A nanobody against a Bacillus LysR family regulator

A leucine at the end of a helix marks this site on the target, a LysR family transcriptional regulator from Bacillus. Beside it lie a short loop, an alanine-rich helix and a few charged side chains. The binder is a nanobody of 113 residues.

Target sequence: MTKLITFQYKVFLTVVECGSFTKAGEKLGLTQSGVSHNIAKLESELGVVLLRRNRNGLSLTDAGDAAYSANHSSCVIA

Starting nanobody: QVQLQESGGGLVQPGGSLRLSCAASGTGAGLNAAGWYRQAPGKERELVASIFKGGVQLYAESVEGRFTISRDNVKNTLYLQMNSLKPEDTAMYYCRDYNSRSWGQGTQVTVSS

Here is the predicted structure of the unmutated complex.
């Protein structure tokens, strides 16, 4: 049974909650590049892109929405 | 272009079991990151379970302990084993491949006396 990387996942949740890599970094004591690195590592471990950045801001992919929703209010990591 | 075909739905009594299958085919077919969703009449489509690279599994709280997601990478097929079924599990069940963003057409599960 594969266990989620707890810190990388916490960084992901914080980015989603803050809506911003910079603000998540401020909350976690990381630079924006440190936040980005942790997100990339999580995406590599899960084999999927979780977040997209575009000119209108930060958005979740469907996989990102699944990972966020599943773990935050109604899901259990197996 | 990825095509997804769900099967295994049906009518079952409360407490029963069903196994859903989702066969993936086409260009870019792969189920490294995939999930099952369901939609009951009058409700929004909701996540049931996801499986990711390395076998990481996530479940909605409402199905944890009763449903099991799994994958056969040789057959390129995603499964959902549903045990201890309840009337509230009645819904159209859809397969989703996250990387190709494809949906299947759905398979109906009806849990009723």
């Amino acid at each position: 049974m594969t266990k989620l990387i707890t810190f990388q996942y916490k960084v992901f949740l914080t980015v989603v909650e803050c809506g911003s890599f910079t603000k998540a970094g401020e909350k976690l004591g990381l630079t924006q590049s440190g936040v980005s690195h942790n997100i990339a590592k999580l995406e590599s471990e899960l084999g999927v892109v979780l977040l997209r950045r575009n000119r209108n801001g930060l958005s979740l992919t469907d996989a990102g929405d699944a990972a966020y929703s599943a773990n935050h209010s109604s899901c259990v990591i197996a | 272009q990825v095509q997804l075909q769900e099967s295994g739905g049906g009518l079952v009594q409360p407490g029963g079991s069903l196994r859903l299958s989702c066969a993936a085919s086409g260009t870019g077919a792969g189920l490294n990151a995939a999930g099952w969703y369901r939609q009951a009449p009058g409700k929004e489509r909701e996540l049931v379970a996801s499986i990711f690279k390395g076998g990481v599994q996530l479940y909605a709280e409402s199905v944890e302990g009763r449903f099991t997601i799994s994958r056969d990478n040789v057959k390129n097929t995603l499964y959902l084993q549903m045990n201890s079924l309840k009337p509230e599990d009645t819904a159209m069940y859809y397969c989703r491949d996250y990387n190709s963003r494809s949906w299947g057409q759905g398979t109906q599960v009806t849990v009723s006396s």

Residues are numbered sequentially along each chain, with no special antibody scheme. Every structure and outcome here is computed from a model of the interface, and nothing is measured.

At the start, the nanobody's CDR2 covers that leucine, the target's L46, while CDR3 reaches the target's G47, D62 and A63. Each variant is built on the best design so far and compared with it. Substitutions are always in the nanobody.

1. K53Q and V56N both change CDR2. K53 lies against the target's L46 and G47, with a backbone-to-backbone hydrogen bond to L46, and V56 touches the target's T2, L4 and L46. The result is a predicted loss. The model cannot place this variant with confidence, so its contacts are unknown. A polar amide may suit the leucines less well than valine does, but the two changes cannot be separated.

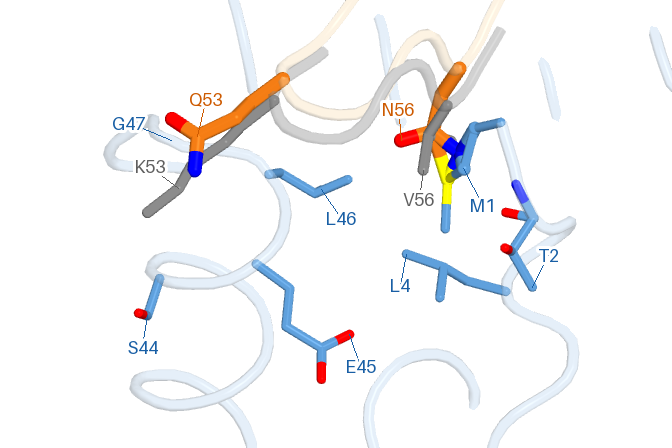
K53Q and V56N near the target's L4, L46 and G47, with old side chains in gray, new ones in orange and target residues in blue. In every panel, a dashed line is a polar contact in that particular model; the text counts only contacts that most of the models share.

2. G54I enlarges a CDR2 glycine whose backbone hydrogen-bonds to the target's T2, and V56S replaces the valine beside the target's leucines. The modelled interface deteriorates sharply, and no reliable arrangement emerges. Crowding at 54 or lost nonpolar contact at 56 could be responsible.

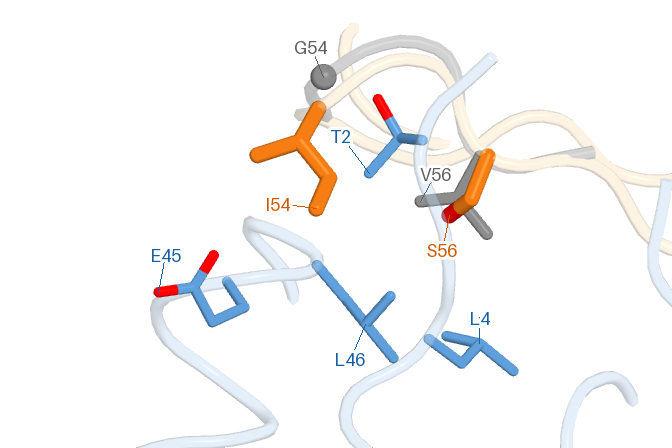
V56S and G54I overlaid on the earlier pose, with the target's T2, L4 and L46.

3. F52W, G54S and L58V in CDR2 come with Y98V in CDR3. On the target, F52 rests against L46 and V48, G54 bonds to T2, L58 meets A70 and I77, and Y98 covers D62 and A63. This variant is far inferior by the score. Its placement is uncertain, and with so much of the contact surface reshaped, no one substitution can be blamed.

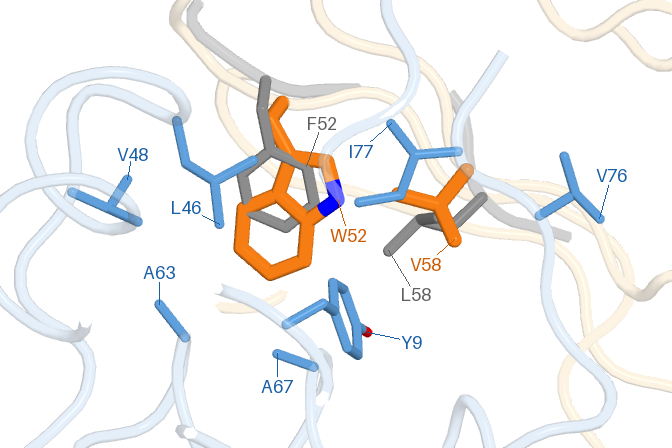
F52W and L58V among the target's L46, V48, A67 and I77.

4. G54M alone adds a long, flexible side chain to the glycine that bonds to the target's T2. The predicted effect is negative, and the binding geometry is left in doubt. Glycine takes little room and permits unusual backbone angles, and either property may matter here. That would also fit the variants carrying isoleucine and serine.

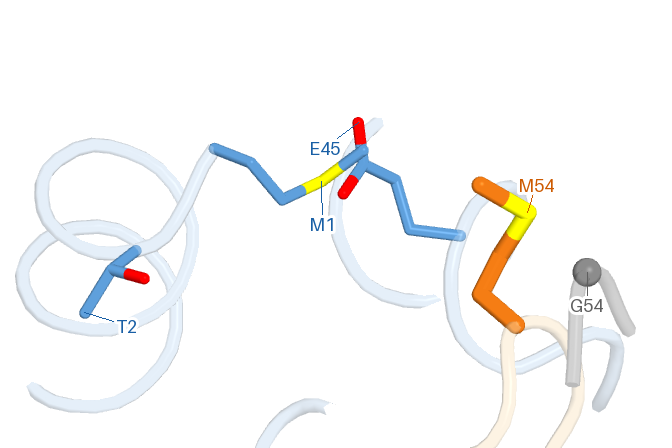
G54M beside the target's M1, T2 and E45.

5. L58I changes the branching of the CDR2 side chain that touches the target's A70 and I77. The modelled interface improves, and this becomes the best design so far. I58 keeps A70 but leaves I77. The nanobody's Q57 and Y59 also lose their backbone hydrogen bonds to the target's A78 and V76, and Y59 no longer touches A78. These lost contacts do not explain the gain, though they suggest that the target's tail is dispensable.

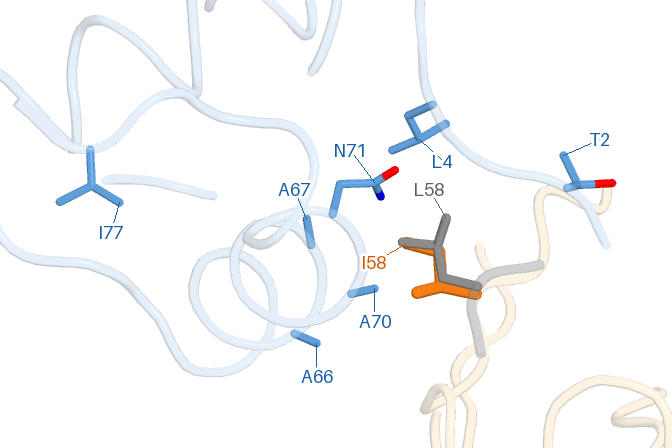
L58I with the target's A66, A67, A70 and I77.

6. A33I in CDR1 joins F52L, I58F and, in CDR3, N99D. A33 touches the target's V48, F52 meets L46 and V48, I58 sits against A70, and N99 hydrogen-bonds to the backbone of G47. A large predicted loss follows, with no dependable model of the complex. Altered shapes at the nonpolar contacts and a new charge near the target's backbone are all possible causes.

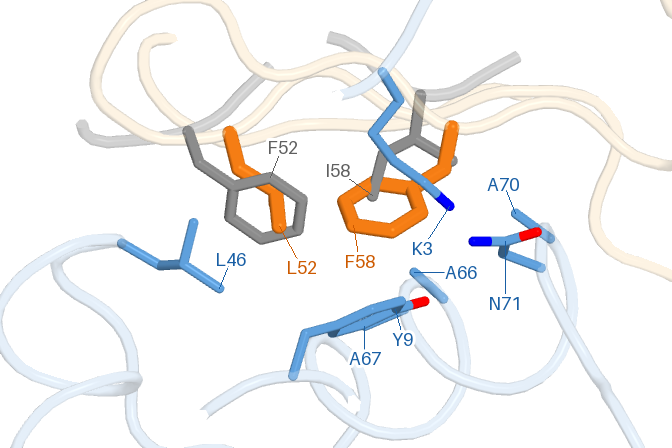
I58F and F52L near the target's L46, A67 and A70.

7. N99S shortens the CDR3 residue that hydrogen-bonds to the backbone of the target's G47. The predicted effect is strongly negative, and the nanobody no longer settles into a clear position. Serine can form hydrogen bonds too, but it may lack the reach or geometry of asparagine's amide.

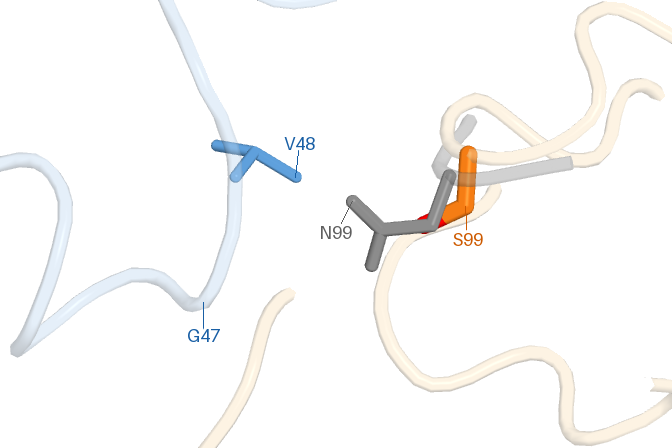
N99S next to the target's G47 and V48.

8. Y98A removes the aromatic ring lying over the target's D62 and A63. By the score, the variant is much inferior. No trustworthy contacts can be read from it, but a methyl group would probably leave most of that patch uncovered.

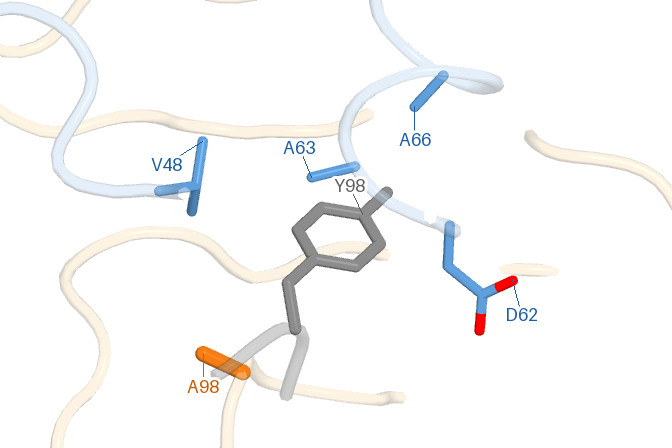
Y98A superimposed on the earlier pose, with the target's V48, D62, A63 and A66.

9. F52N puts a small amide in place of the ring that rests on the target's L46 and V48. The modelled interface deteriorates greatly, and the docking becomes uncertain. Leucine and valine side chains offer an amide no hydrogen-bonding partners, so the likely cost is the loss of broad nonpolar contact.

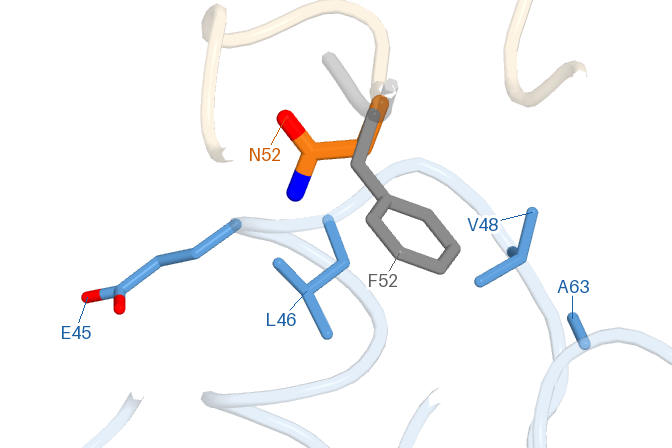
F52N laid over the earlier pose, near the target's L46, V48 and A63.

10. Y98N swaps the tyrosine over the target's D62 and A63 for a shorter polar residue. This brings a heavy predicted loss, without a credible placement. Alanine and asparagine differ in polarity but fare alike, which suggests that the position needs tyrosine's size or shape.

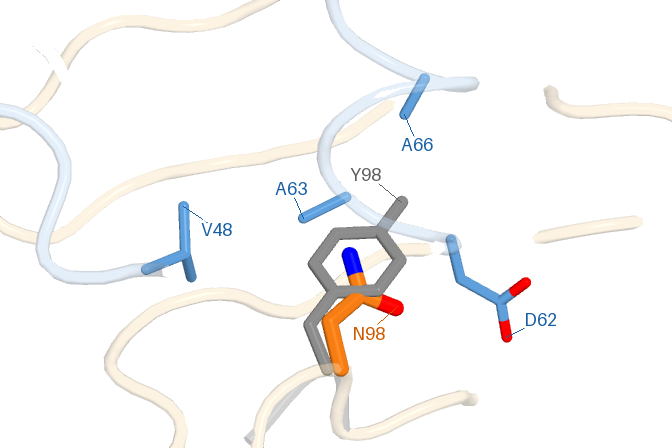
Y98N in the earlier pose, alongside the target's D62, A63 and A66.

11. F52K, K53R and Y98R place basic side chains at the interface, while I58L restores the starting leucine. The outgoing residues touch the target's L46 and V48 (F52), L46 and G47 (K53), D62 and A63 (Y98), and A70 (I58). The predicted effect is strongly negative, and the complex is poorly defined. Both rings that proved sensitive on their own are gone, so the result says little about K53R.

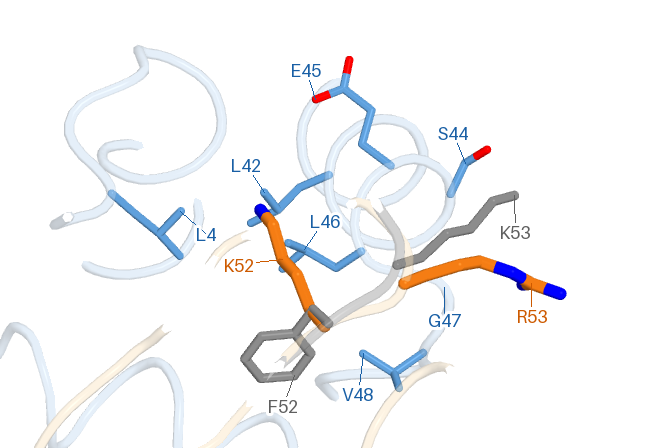
K53R and F52K overlaid on the earlier pose, with the target's S44, L46, G47 and V48.

12. A33M, F52A, K53F and I58Y redistribute bulk across CDR1 and CDR2. A33 and F52 share the target's V48, F52 and K53 share L46, and I58 meets A70. The variant proves far inferior by the score, with its orientation unresolved. Larger neighbours may be unable to replace the ring at 52, or may cause crowding themselves.

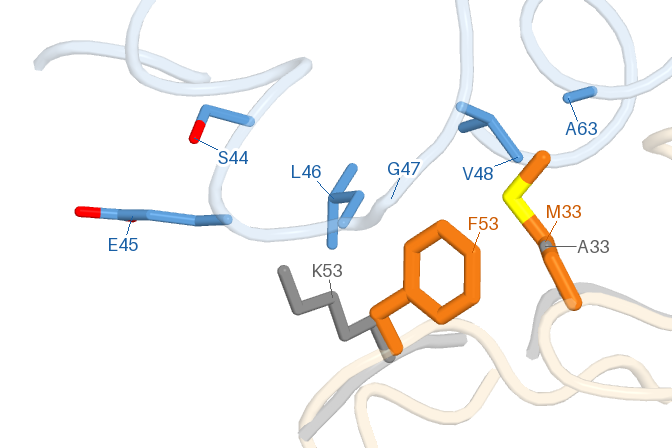
K53F and A33M superimposed on the earlier pose, by the target's L46, G47 and V48.

13. A33V, K53V, I58W and R101W all add nonpolar character or bulk. The first three replace residues touching the target's V48, L46 and G47, and A70, respectively, while R101 in CDR3 sits near the like-charged target residue R52. There is a large predicted loss and no firm placement. Any relief from charge repulsion seems to be outweighed, perhaps by poor fit of the new side chains.

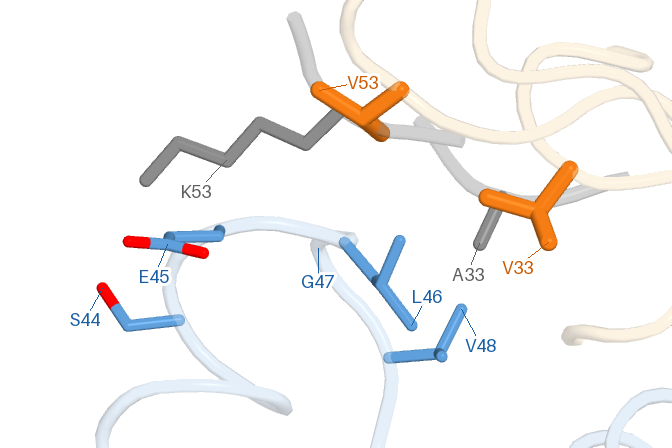
K53V and A33V near the target's L46, G47 and V48.

14. Q57N shortens a CDR2 residue that has no consistent contact with the target in the best design so far. The score is essentially unchanged, and the substitution is not kept. N57 only grazes the target's M1 and T2, as might be expected at the edge of the interface.

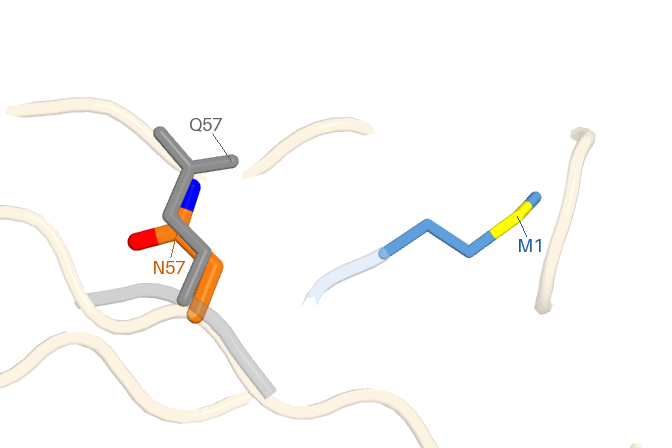
Q57N near the target's M1.

15. V56Y and Q57T alter neighbouring CDR2 residues. V56 currently touches the target's L4 and L46, and Q57 has no regular partner. The pair yields a predicted gain, and both are carried forward. Y56 stays against the target's L46 and meets I5 in place of L4, while T57 makes no lasting contact. The ring's broader surface is a plausible reason, although threonine could help by shaping the backbone.

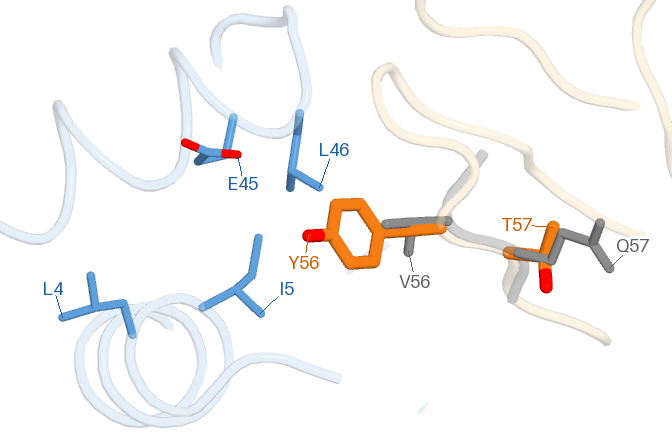
V56Y and Q57T with the target's L4, I5, E45 and L46.

16. S50D and I58L in CDR2 accompany Y98F and R101Q in CDR3. S50 just brushes the target's A66, I58 now lies against A67 and A70, Y98 covers D62 and A63, and R101 remains near R52. The modelled interface deteriorates badly, leaving no reliable contacts to inspect. An acid beside an alanine could be costly to bury, but the reversal at 58 or the missing hydroxyl at 98 might also contribute.

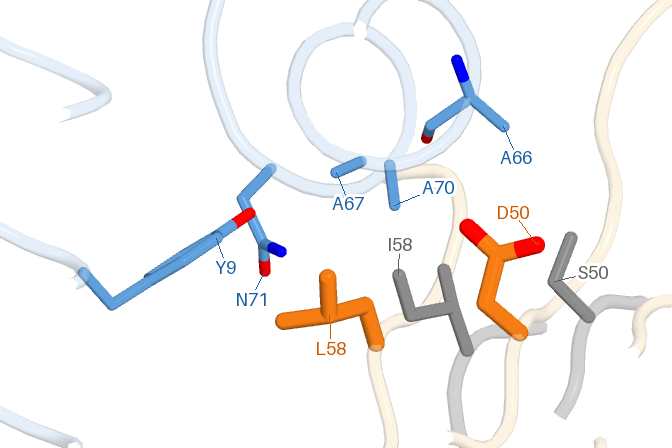
I58L and S50D beside the target's A66, A67 and A70.

17. I58A trims the side chain against the target's A67 and A70, while R96M, Y98R and R101L change CDR3. R96 forms a salt bridge with the target's D62, Y98 lies over D62 and A63, and R101 is close to R52. The outcome is a steep predicted loss, with the binding mode unclear. An arginine at 98 apparently cannot make up for losing the original salt bridge, the ring and the bulk at 58 together.

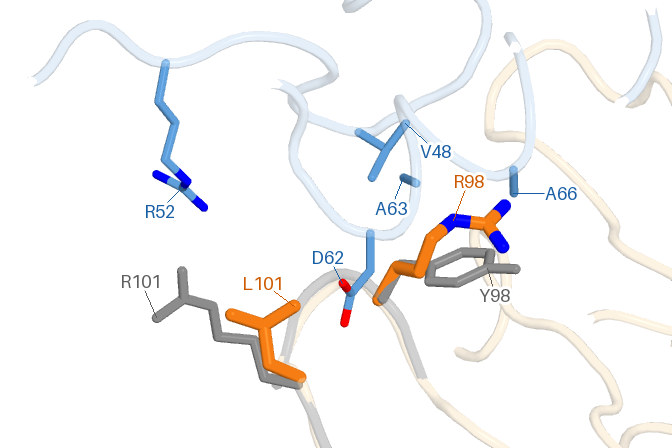
Y98R and R101L laid onto the earlier pose, with the target's R52, D62 and A63.

18. S50T, F52Y and K53R in CDR2 are combined with R101E. On the target, S50 skims A66, F52 rests on L46 and V48, K53 engages L46 and G47, and R101 faces the positive charge of R52. This variant is superior by the score, and all four substitutions are kept. T50 makes fuller contact with A66. Y52 retains the ring's contacts and adds hydrogen bonds to the backbone of A63 and A67. R53 preserves the lysine's interactions and also bonds to the backbone of S44, while E101 turns a likely repulsion into a salt bridge with R52. Each could help, but none is tested alone.

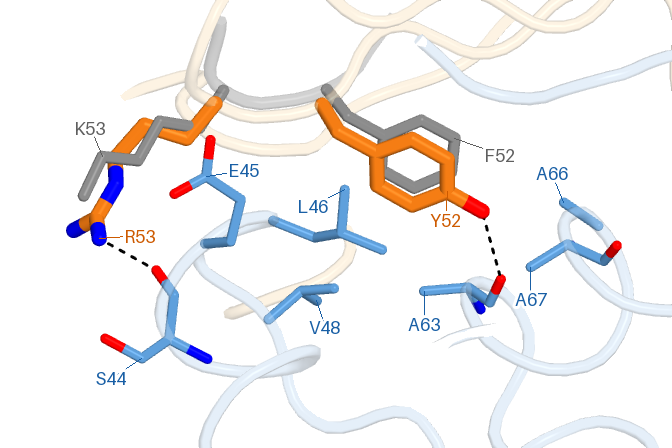
F52Y and K53R among the target's S44, L46, V48, A63 and A67.

That variant is the best overall, carrying S50T, F52Y, K53R, V56Y, Q57T, L58I and R101E. It is far superior to the start by the score, although confidence in its predicted interface is only moderate.

Final nanobody: QVQLQESGGGLVQPGGSLRLSCAASGTGAGLNAAGWYRQAPGKERELVATIYRGGYTIYAESVEGRFTISRDNVKNTLYLQMNSLKPEDTAMYYCRDYNSESWGQGTQVTVSS

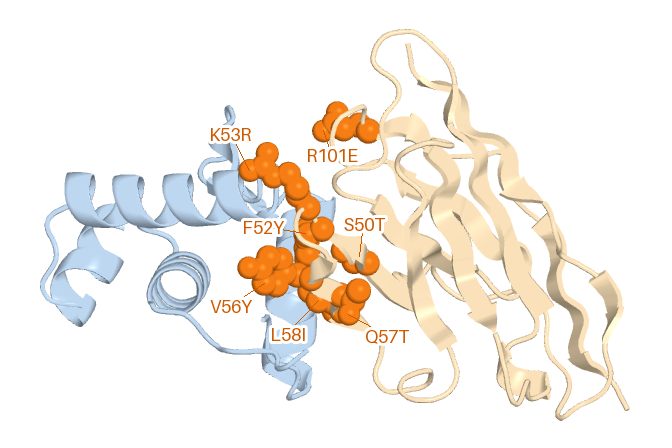
The whole final complex, with the target in pale blue, the nanobody in pale orange and side chains that differ from the start as orange spheres.

For this target, the predictions favor nonpolar cover for L46 and V48, surrounded by well-placed polar groups. Nanobody position 52 suits an aromatic ring, and tyrosine there also reaches the backbone of the alanine-rich helix. Tyrosine at 56 adds cover for the target's L46 and, in the final model, hydrogen-bonds to E45. Compact residues complete the fit, with A33 against the target's V48, T50 and the framework's L47 against A66, and I58 against A67 and A70.

Around that core, the models favor Y98 over the target's D62 and A63, N99 bonded to the backbone of G47, and R53 reaching S44 and L46. Charges are paired with their opposites, the nanobody's R96 with the target's D62 and E101 with R52, though neither pair is tested in isolation.

The clearest things to avoid, each a predicted loss on its own, are asparagine at 52, alanine or asparagine at 98, serine at 99 and methionine in place of G54. Large rings at 58 and bigger residues at 33 also appear only in inferior variants, but always alongside other substitutions, so the case against them is weaker.